Reshaping a minibinder for an HPt domain-containing protein

The starting design is an 84-residue minibinder that lays two helices against a mostly helical surface of its target, an HPt domain-containing protein from unclassified Elusimicrobiota. Every structure and every effect on binding described here is computed, not measured.

Target, possibly one domain of the full protein: MIPSDDPEAELMALYRAESRDALRAAGRRLNSLRKAGKARKAGLLNGLRAAGHRLKGSGGTYGLDEVSRLGAALETMMKAALAGQRPLDAAPSAGGKRRRPGDGVPLDAVFRAEVRGLLDSLLAAFRP

Starting binder: MEYSEEIRKAIRKFLREVVKLKRNIDDPEVKKFLRRMFQELVSGDISLREFEEELRKYAKQNAGANRRFFRRILELLRKLIKKE

Co-folded model of the target and the binder:
Amino acid sequence: MIPSDDPEAELMALYRAESRDALRAAGRRLNSLRKAGKARKAGLLNGLRAAGHRLKGSGGTYGLDEVSRLGAALETMMKAALAGQRPLDAAPSAGGKRRRPGDGVPLDAVFRAEVRGLLDSLLAAFRP
Amino acid sequence: MEYSEEIRKAIRKFLREVVKLKRNIDDPEVKKFLRRMFQELVSGDISLREFEEELRKYAKQNAGANRRFFRRILELLRKLIKKE
């Protein structure tokens, strides 16, 4: 066995491992949003908000500015969704109402793609 | 809660010392407790004084063979709080 005598490296390795696990869990929450009913969607969004909040704080404490910035962005985005400022439902039953100009991508798909991008960026920040 | 840069450095130093002491702990419940408290402290979800309170409560109920470990951690934590 080759013991690690560097407690700072051990602490950082623990943080990186736990953060990657939290991000995988966040990804599963995001995947679940597509099929979730209204009450479950709120719970899933709150879990994503909490993950963002923890990464914002922990990134700052460990001096990982990109992690802190991306965590803050994730938290802000989830807060907006929980406040009803982001559409969560697929709008096929909206009767073709025009919500915004663009390429016709459903609003909930745009939201999920944006969240996926944040999660992917956070995972990349923790890659060795 | 947002920490100043000086406090962030002190928290990292404290956690480094706890990681060293934790290497001698085999109790999985103690390790689970410490992991949760580390996460809450570094994220800012819990203040240093709240962390001391929780650690003191946990140690009172769970010290057993780990009494020296908890005493050392509480001593280090109190020094951190006094610097604040």

The binder's first helix runs past target residues P7, E8, E10 and L11 and reaches T61 and Y62. Its second helix meets the target's L11, E18, R54, S58, T61 and Y62. Each variant is compared with its parent, the best design so far. Substitutions are always in the binder, and the residues they contact belong to the target.

The first variant changes R to Y at position 12 and V to A at position 19. R12 hydrogen bonds to the target's T61 backbone and rests on Y62, while V19 covers P7, E10 and L11. The pair greatly underperforms in silico. No reliable bound arrangement emerges, so contacts cannot assign blame, though alanine may be too small to replace the valine.

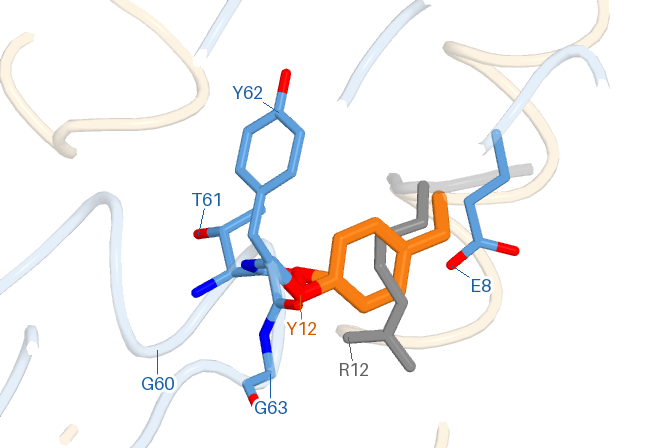
R to Y at position 12, with the old side chain gray, the new one orange, and target residues including E8, T61 and Y62 blue. Each close-up shows one of several predicted models, with close polar atoms joined by dashes; a bond that most other predictions lack is treated as absent in the text.

The next changes R to P at position 8, L to F at position 15 and R to Q at position 16. R8 touches the target's G60 and T61, L15 touches L11, and R16 touches P7 and E8. This variant is far less likely to bind, by the model. Its placement is uncertain. Proline may disrupt the first helix, but its effect is not isolated.

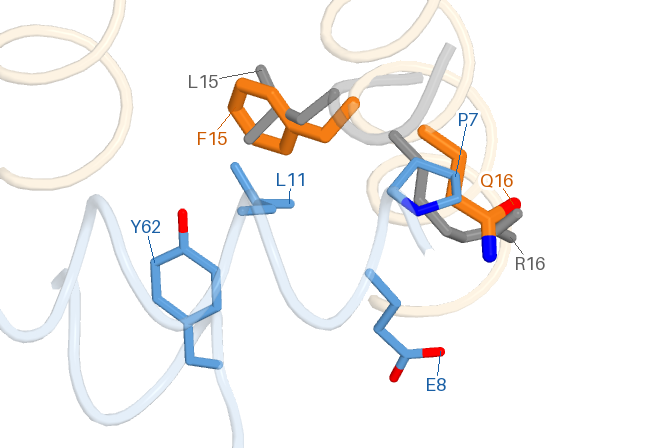
R to Q at position 16 and L to F at position 15, overlaid on the parent's pose near target P7, E8, L11 and Y62.

A single substitution, V to A at position 42, alters a residue seated against the target's S58, T61 and Y62. It is predicted to improve binding, and this variant becomes the parent. A42 gives up S58 but keeps the other neighbours and a backbone hydrogen bond to T61. The binder's R12 shifts its hydrogen bond to Y62 and gains a salt bridge with E8. A smaller side chain may let the helices settle more comfortably.

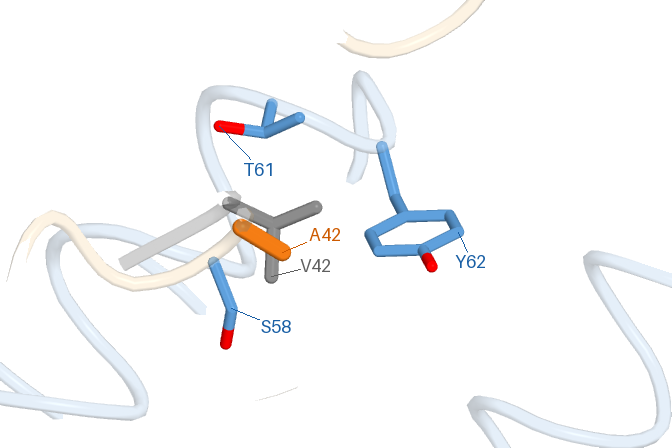
V to A at position 42, beside target S58, T61 and Y62.

Another variant combines R to F at position 12, R to M at position 23 and Q to F at position 39. R12 engages the target's E8 and Y62, R23 engages D5 and E10, and Q39 hydrogen bonds to E18. It outperforms the parent in silico, and all three substitutions carry forward. F12 lies against E8, L11 and Y62, F39 nestles among Y15, E18, R54 and L55, and M23 finds no lasting partner. Burying the rings plausibly outweighs the lost polar bonds, although no one substitution can be credited.

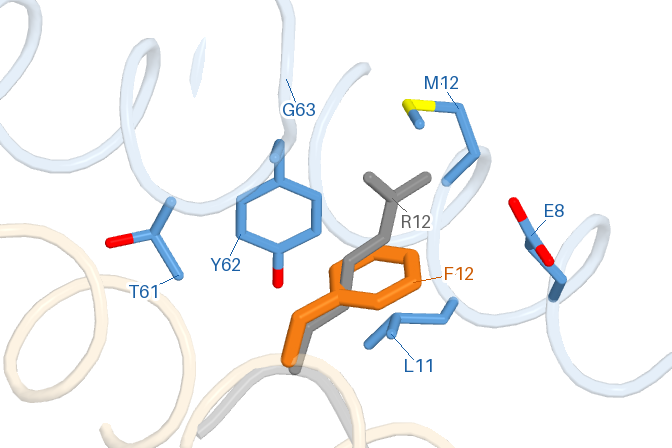
R to F at position 12, among target residues including E8, L11 and Y62.

Next come K to L at position 20 and S to R at position 43. K20 contacts the target's P7, and S43 sits against R54 and S58. The result is expected to be a much weaker binder. The model cannot place it dependably. Arginine might crowd this spot and repel R54, but the change at position 20 could also contribute.

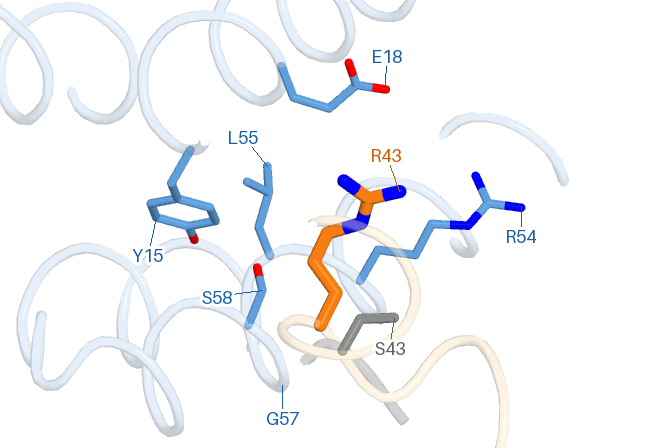
S to R at position 43, overlaid on the parent's pose near target R54, G57 and S58.

M to R at position 23 is paired with A to G at position 42. M23 has no stable contact, while A42 in this parent meets the target's S58, T61 and Y62. The pair is predicted to impair binding severely. R23 regains its salt bridge with E10, but G42 retains only the backbone hydrogen bond to T61. Removing the methyl group probably costs both packing and helix stability.

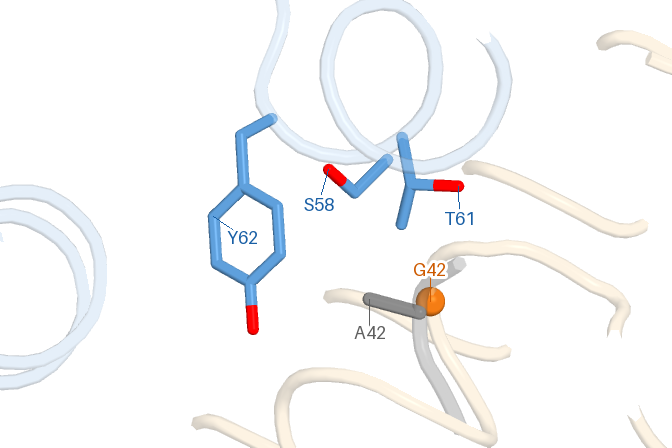
A to G at position 42, beside target S58, T61 and Y62.

I to F at position 11 replaces a side chain resting on the target's T61. This variant underperforms by a wide margin in silico. F11 still reaches T61, but the binder's R8 loses G60 and T61, and its F12 loses E8. The bulkier ring may displace its neighbours.

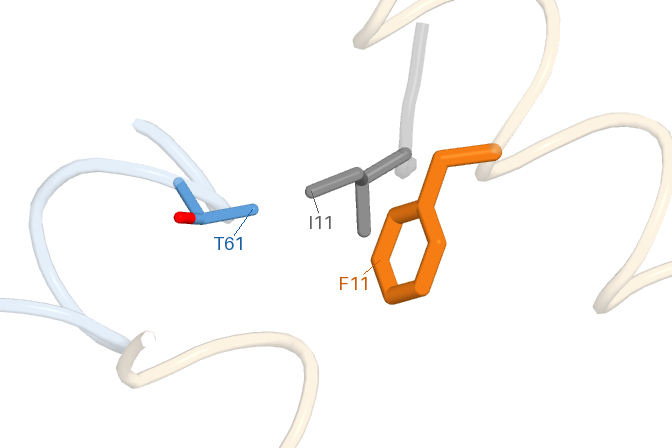
I to F at position 11, beside target T61.

The following variant changes V to F at position 19, R to K at position 36 and F to L at position 39. V19 covers the target's P7, E10 and L11, R36 grazes E18, and F39 sits among Y15, E18, R54 and L55. Binding is far less likely, by the model. F19 adds contact with L14, but neither K36 nor L39 holds onto the target. Vacating the site that F39 fills is a plausible cause.

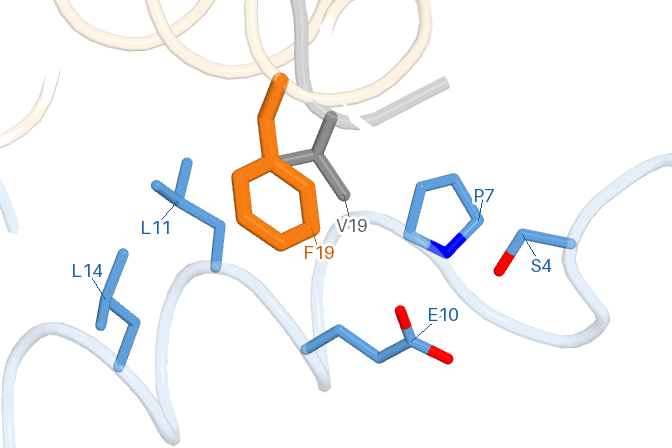
V to F at position 19, near target P7, E10, L11 and L14.

F to K at position 12 comes with F to Y at position 38. F12 touches the target's E8, L11 and Y62, and F38 touches L11 and L14. A much weaker binder is expected. Y38 keeps its neighbours, whereas K12 forms a salt bridge with E8 and leaves L11 and Y62. This suggests that a charge pair cannot replace the hydrophobic contact here.

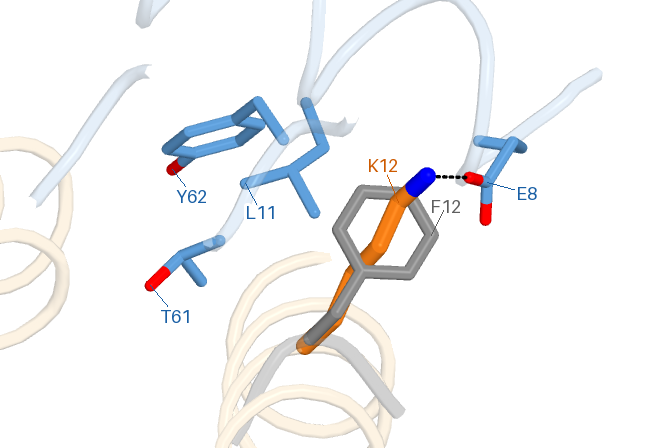
F to K at position 12, near target E8, L11, T61 and Y62.

R to D at position 8 changes the residue lying across the target's G60 and T61. On its own, it is predicted to impair binding severely. With no trustworthy complex to inspect, the reason is tentative: aspartate may be too short to cover this surface, and its charge may suit the partly acidic site poorly.

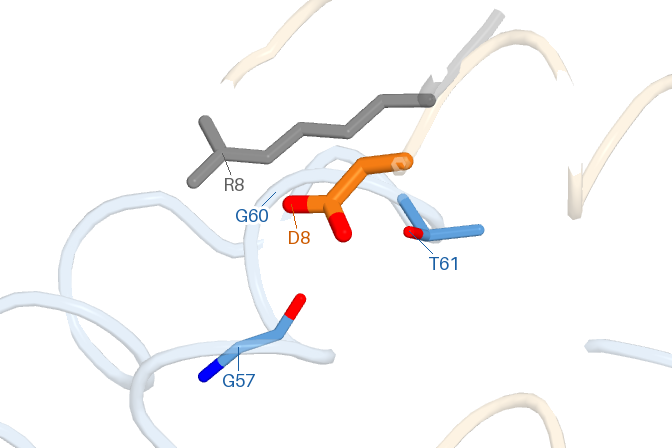
R to D at position 8, near target G57, G60 and T61.

Three substitutions follow: M to D at position 1, I to M at position 11 and F to M at position 12. M1 has no regular partner, I11 meets the target's T61, and F12 meets E8, L11 and Y62. The variant underperforms in silico. The binder's M11 only brushes T61, and its M12 contacts T61 and Y62, missing E8 and L11. Flexible methionines may fill these spaces less well.

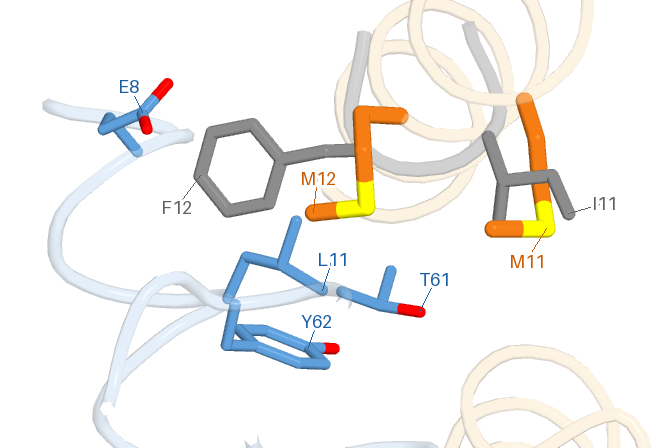
F to M at position 12 and I to M at position 11, near target E8, L11, T61 and Y62.

K to R at position 31 is combined with E to L at position 40. K31 leans on the target's L14, and E40 makes no lasting contact. This variant is expected to be a stronger binder and becomes the parent. R31 keeps L14 and adds a salt bridge with E10, while L40 lies against R54. The binder's M23 also settles onto D5, D6 and P7. Arginine's reach and leucine's nonpolar surface could each help.

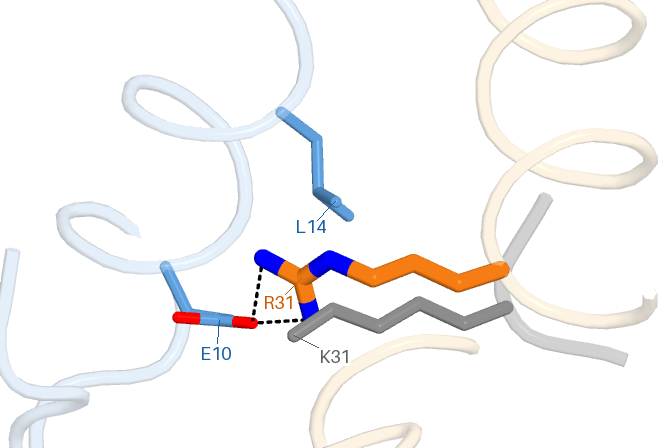
K to R at position 31, beside target E10 and L14.

M to R at position 23 now accompanies F to L at position 39. M23 covers the target's D5, D6 and P7, and F39 contacts Y15, E18, S19, R54, L55 and S58. The pair greatly underperforms in silico. R23 bonds to S4 and E10, but L39 merely skims R54, and the binder's R31 loses E10 and L14. Leucine again seems unable to fill the ring's place, and the two arginines may compete for E10.

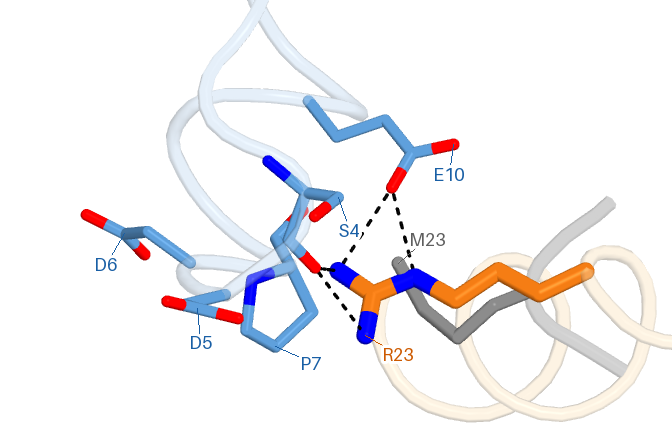
M to R at position 23, with the parent overlaid on the new pose, near target S4, D5, D6, P7 and E10.

Another variant joins R to D at position 8 with S to T at position 43. R8 contacts the target's G60 and T61, and S43 contacts R54 and S58. By the model, it is much less likely to bind. No dependable pose results. The aspartate alone has the same effect in the previous parent, so little can be inferred about threonine.

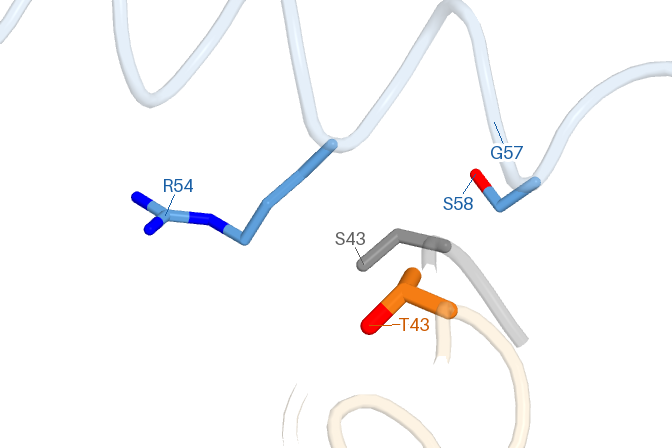
S to T at position 43, near target R54, G57 and S58.

Next are R to E at position 35 and A to V at position 42. R35 lies along the target's L14 and A17 and forms salt bridges with E18 and D21, while A42 meets S58, T61 and Y62. Together they are predicted to impair binding greatly. V42 keeps alanine's partners, but E35 puts a negative charge beside E18 and D21. Repulsion is a likely cause, and valine's earlier showing suggests that it adds to the cost.

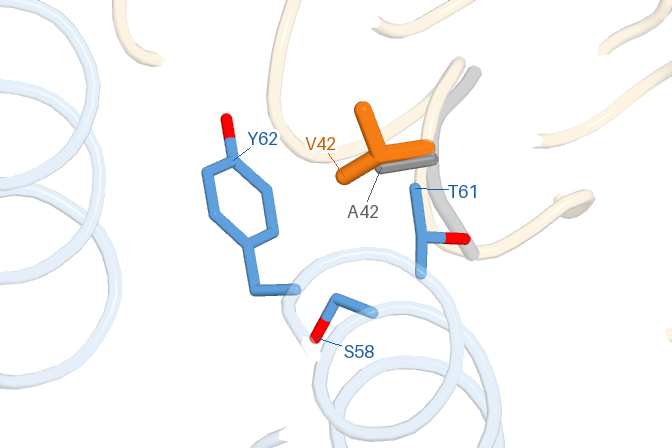
A to V at position 42, beside target S58, T61 and Y62.

Y to F at position 3 removes a hydroxyl from a loop residue that only grazes the target's T61. The variant is expected to be a far weaker binder. F3 grazes T61 too, while the binder's R36 and L40 lose their packing against E18 and R54, respectively. The local contacts do not explain so large an effect.

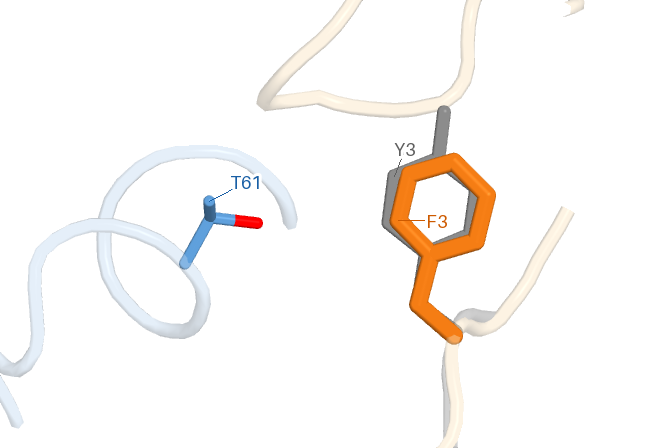
Y to F at position 3, near target T61.

L to F at position 40 is paired with S to Y at position 43. Both old residues touch the target's R54, and S43 also touches S58. The variant underperforms heavily in silico. Its position on the target is unresolved, perhaps because two rings overcrowd the space around R54.

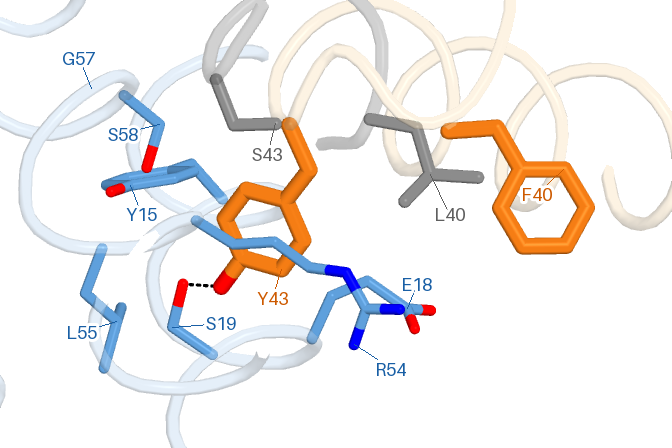
S to Y at position 43 and L to F at position 40, near target residues including Y15, E18, R54 and S58.

The best design overall carries F12, M23, R31, F39, L40 and A42 in place of the starting residues, and it is expected to be a much stronger binder than the starting design.

Its sequence: MEYSEEIRKAIFKFLREVVKLKMNIDDPEVRKFLRRMFFLLASGDISLREFEEELRKYAKQNAGANRRFFRRILELLRKLIKKE

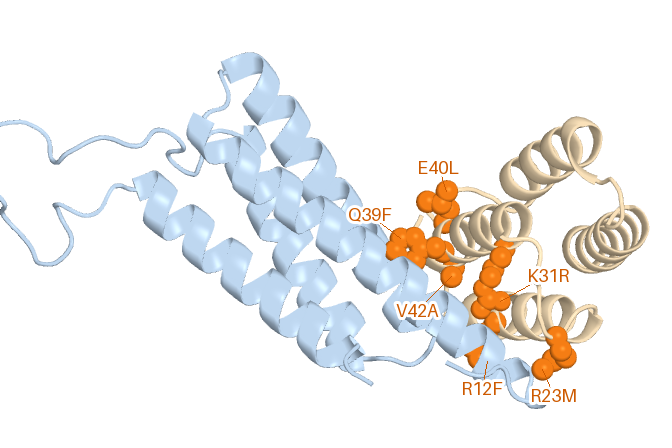
The final complex, with the target pale blue, the binder pale orange and the side chains that differ from the start as orange spheres.

For this target, the predictions favor a hydrophobic centre bordered by positive charge. Phenylalanine suits binder position 12, against the target's L11 and Y62, and position 39, among Y15, R54 and L55. The binder's I11, L15, V19, M23, F38 and L40 extend that nonpolar surface. Arginine suits position 8, over the target's G60 and T61, and positions 31 and 35, facing the acidic E10, E18 and D21. Near the target's S58, small residues are favored: alanine at position 42 and serine at position 43.

The predictions argue most directly against aspartate at binder position 8, phenylalanine at positions 3 and 11, and valine at position 42, each compared in isolation. Less certainly, because other substitutions accompany them, they also discourage glycine at position 42, glutamate at position 35, larger residues at position 43, and replacing V19 or the phenylalanines at positions 12 and 39.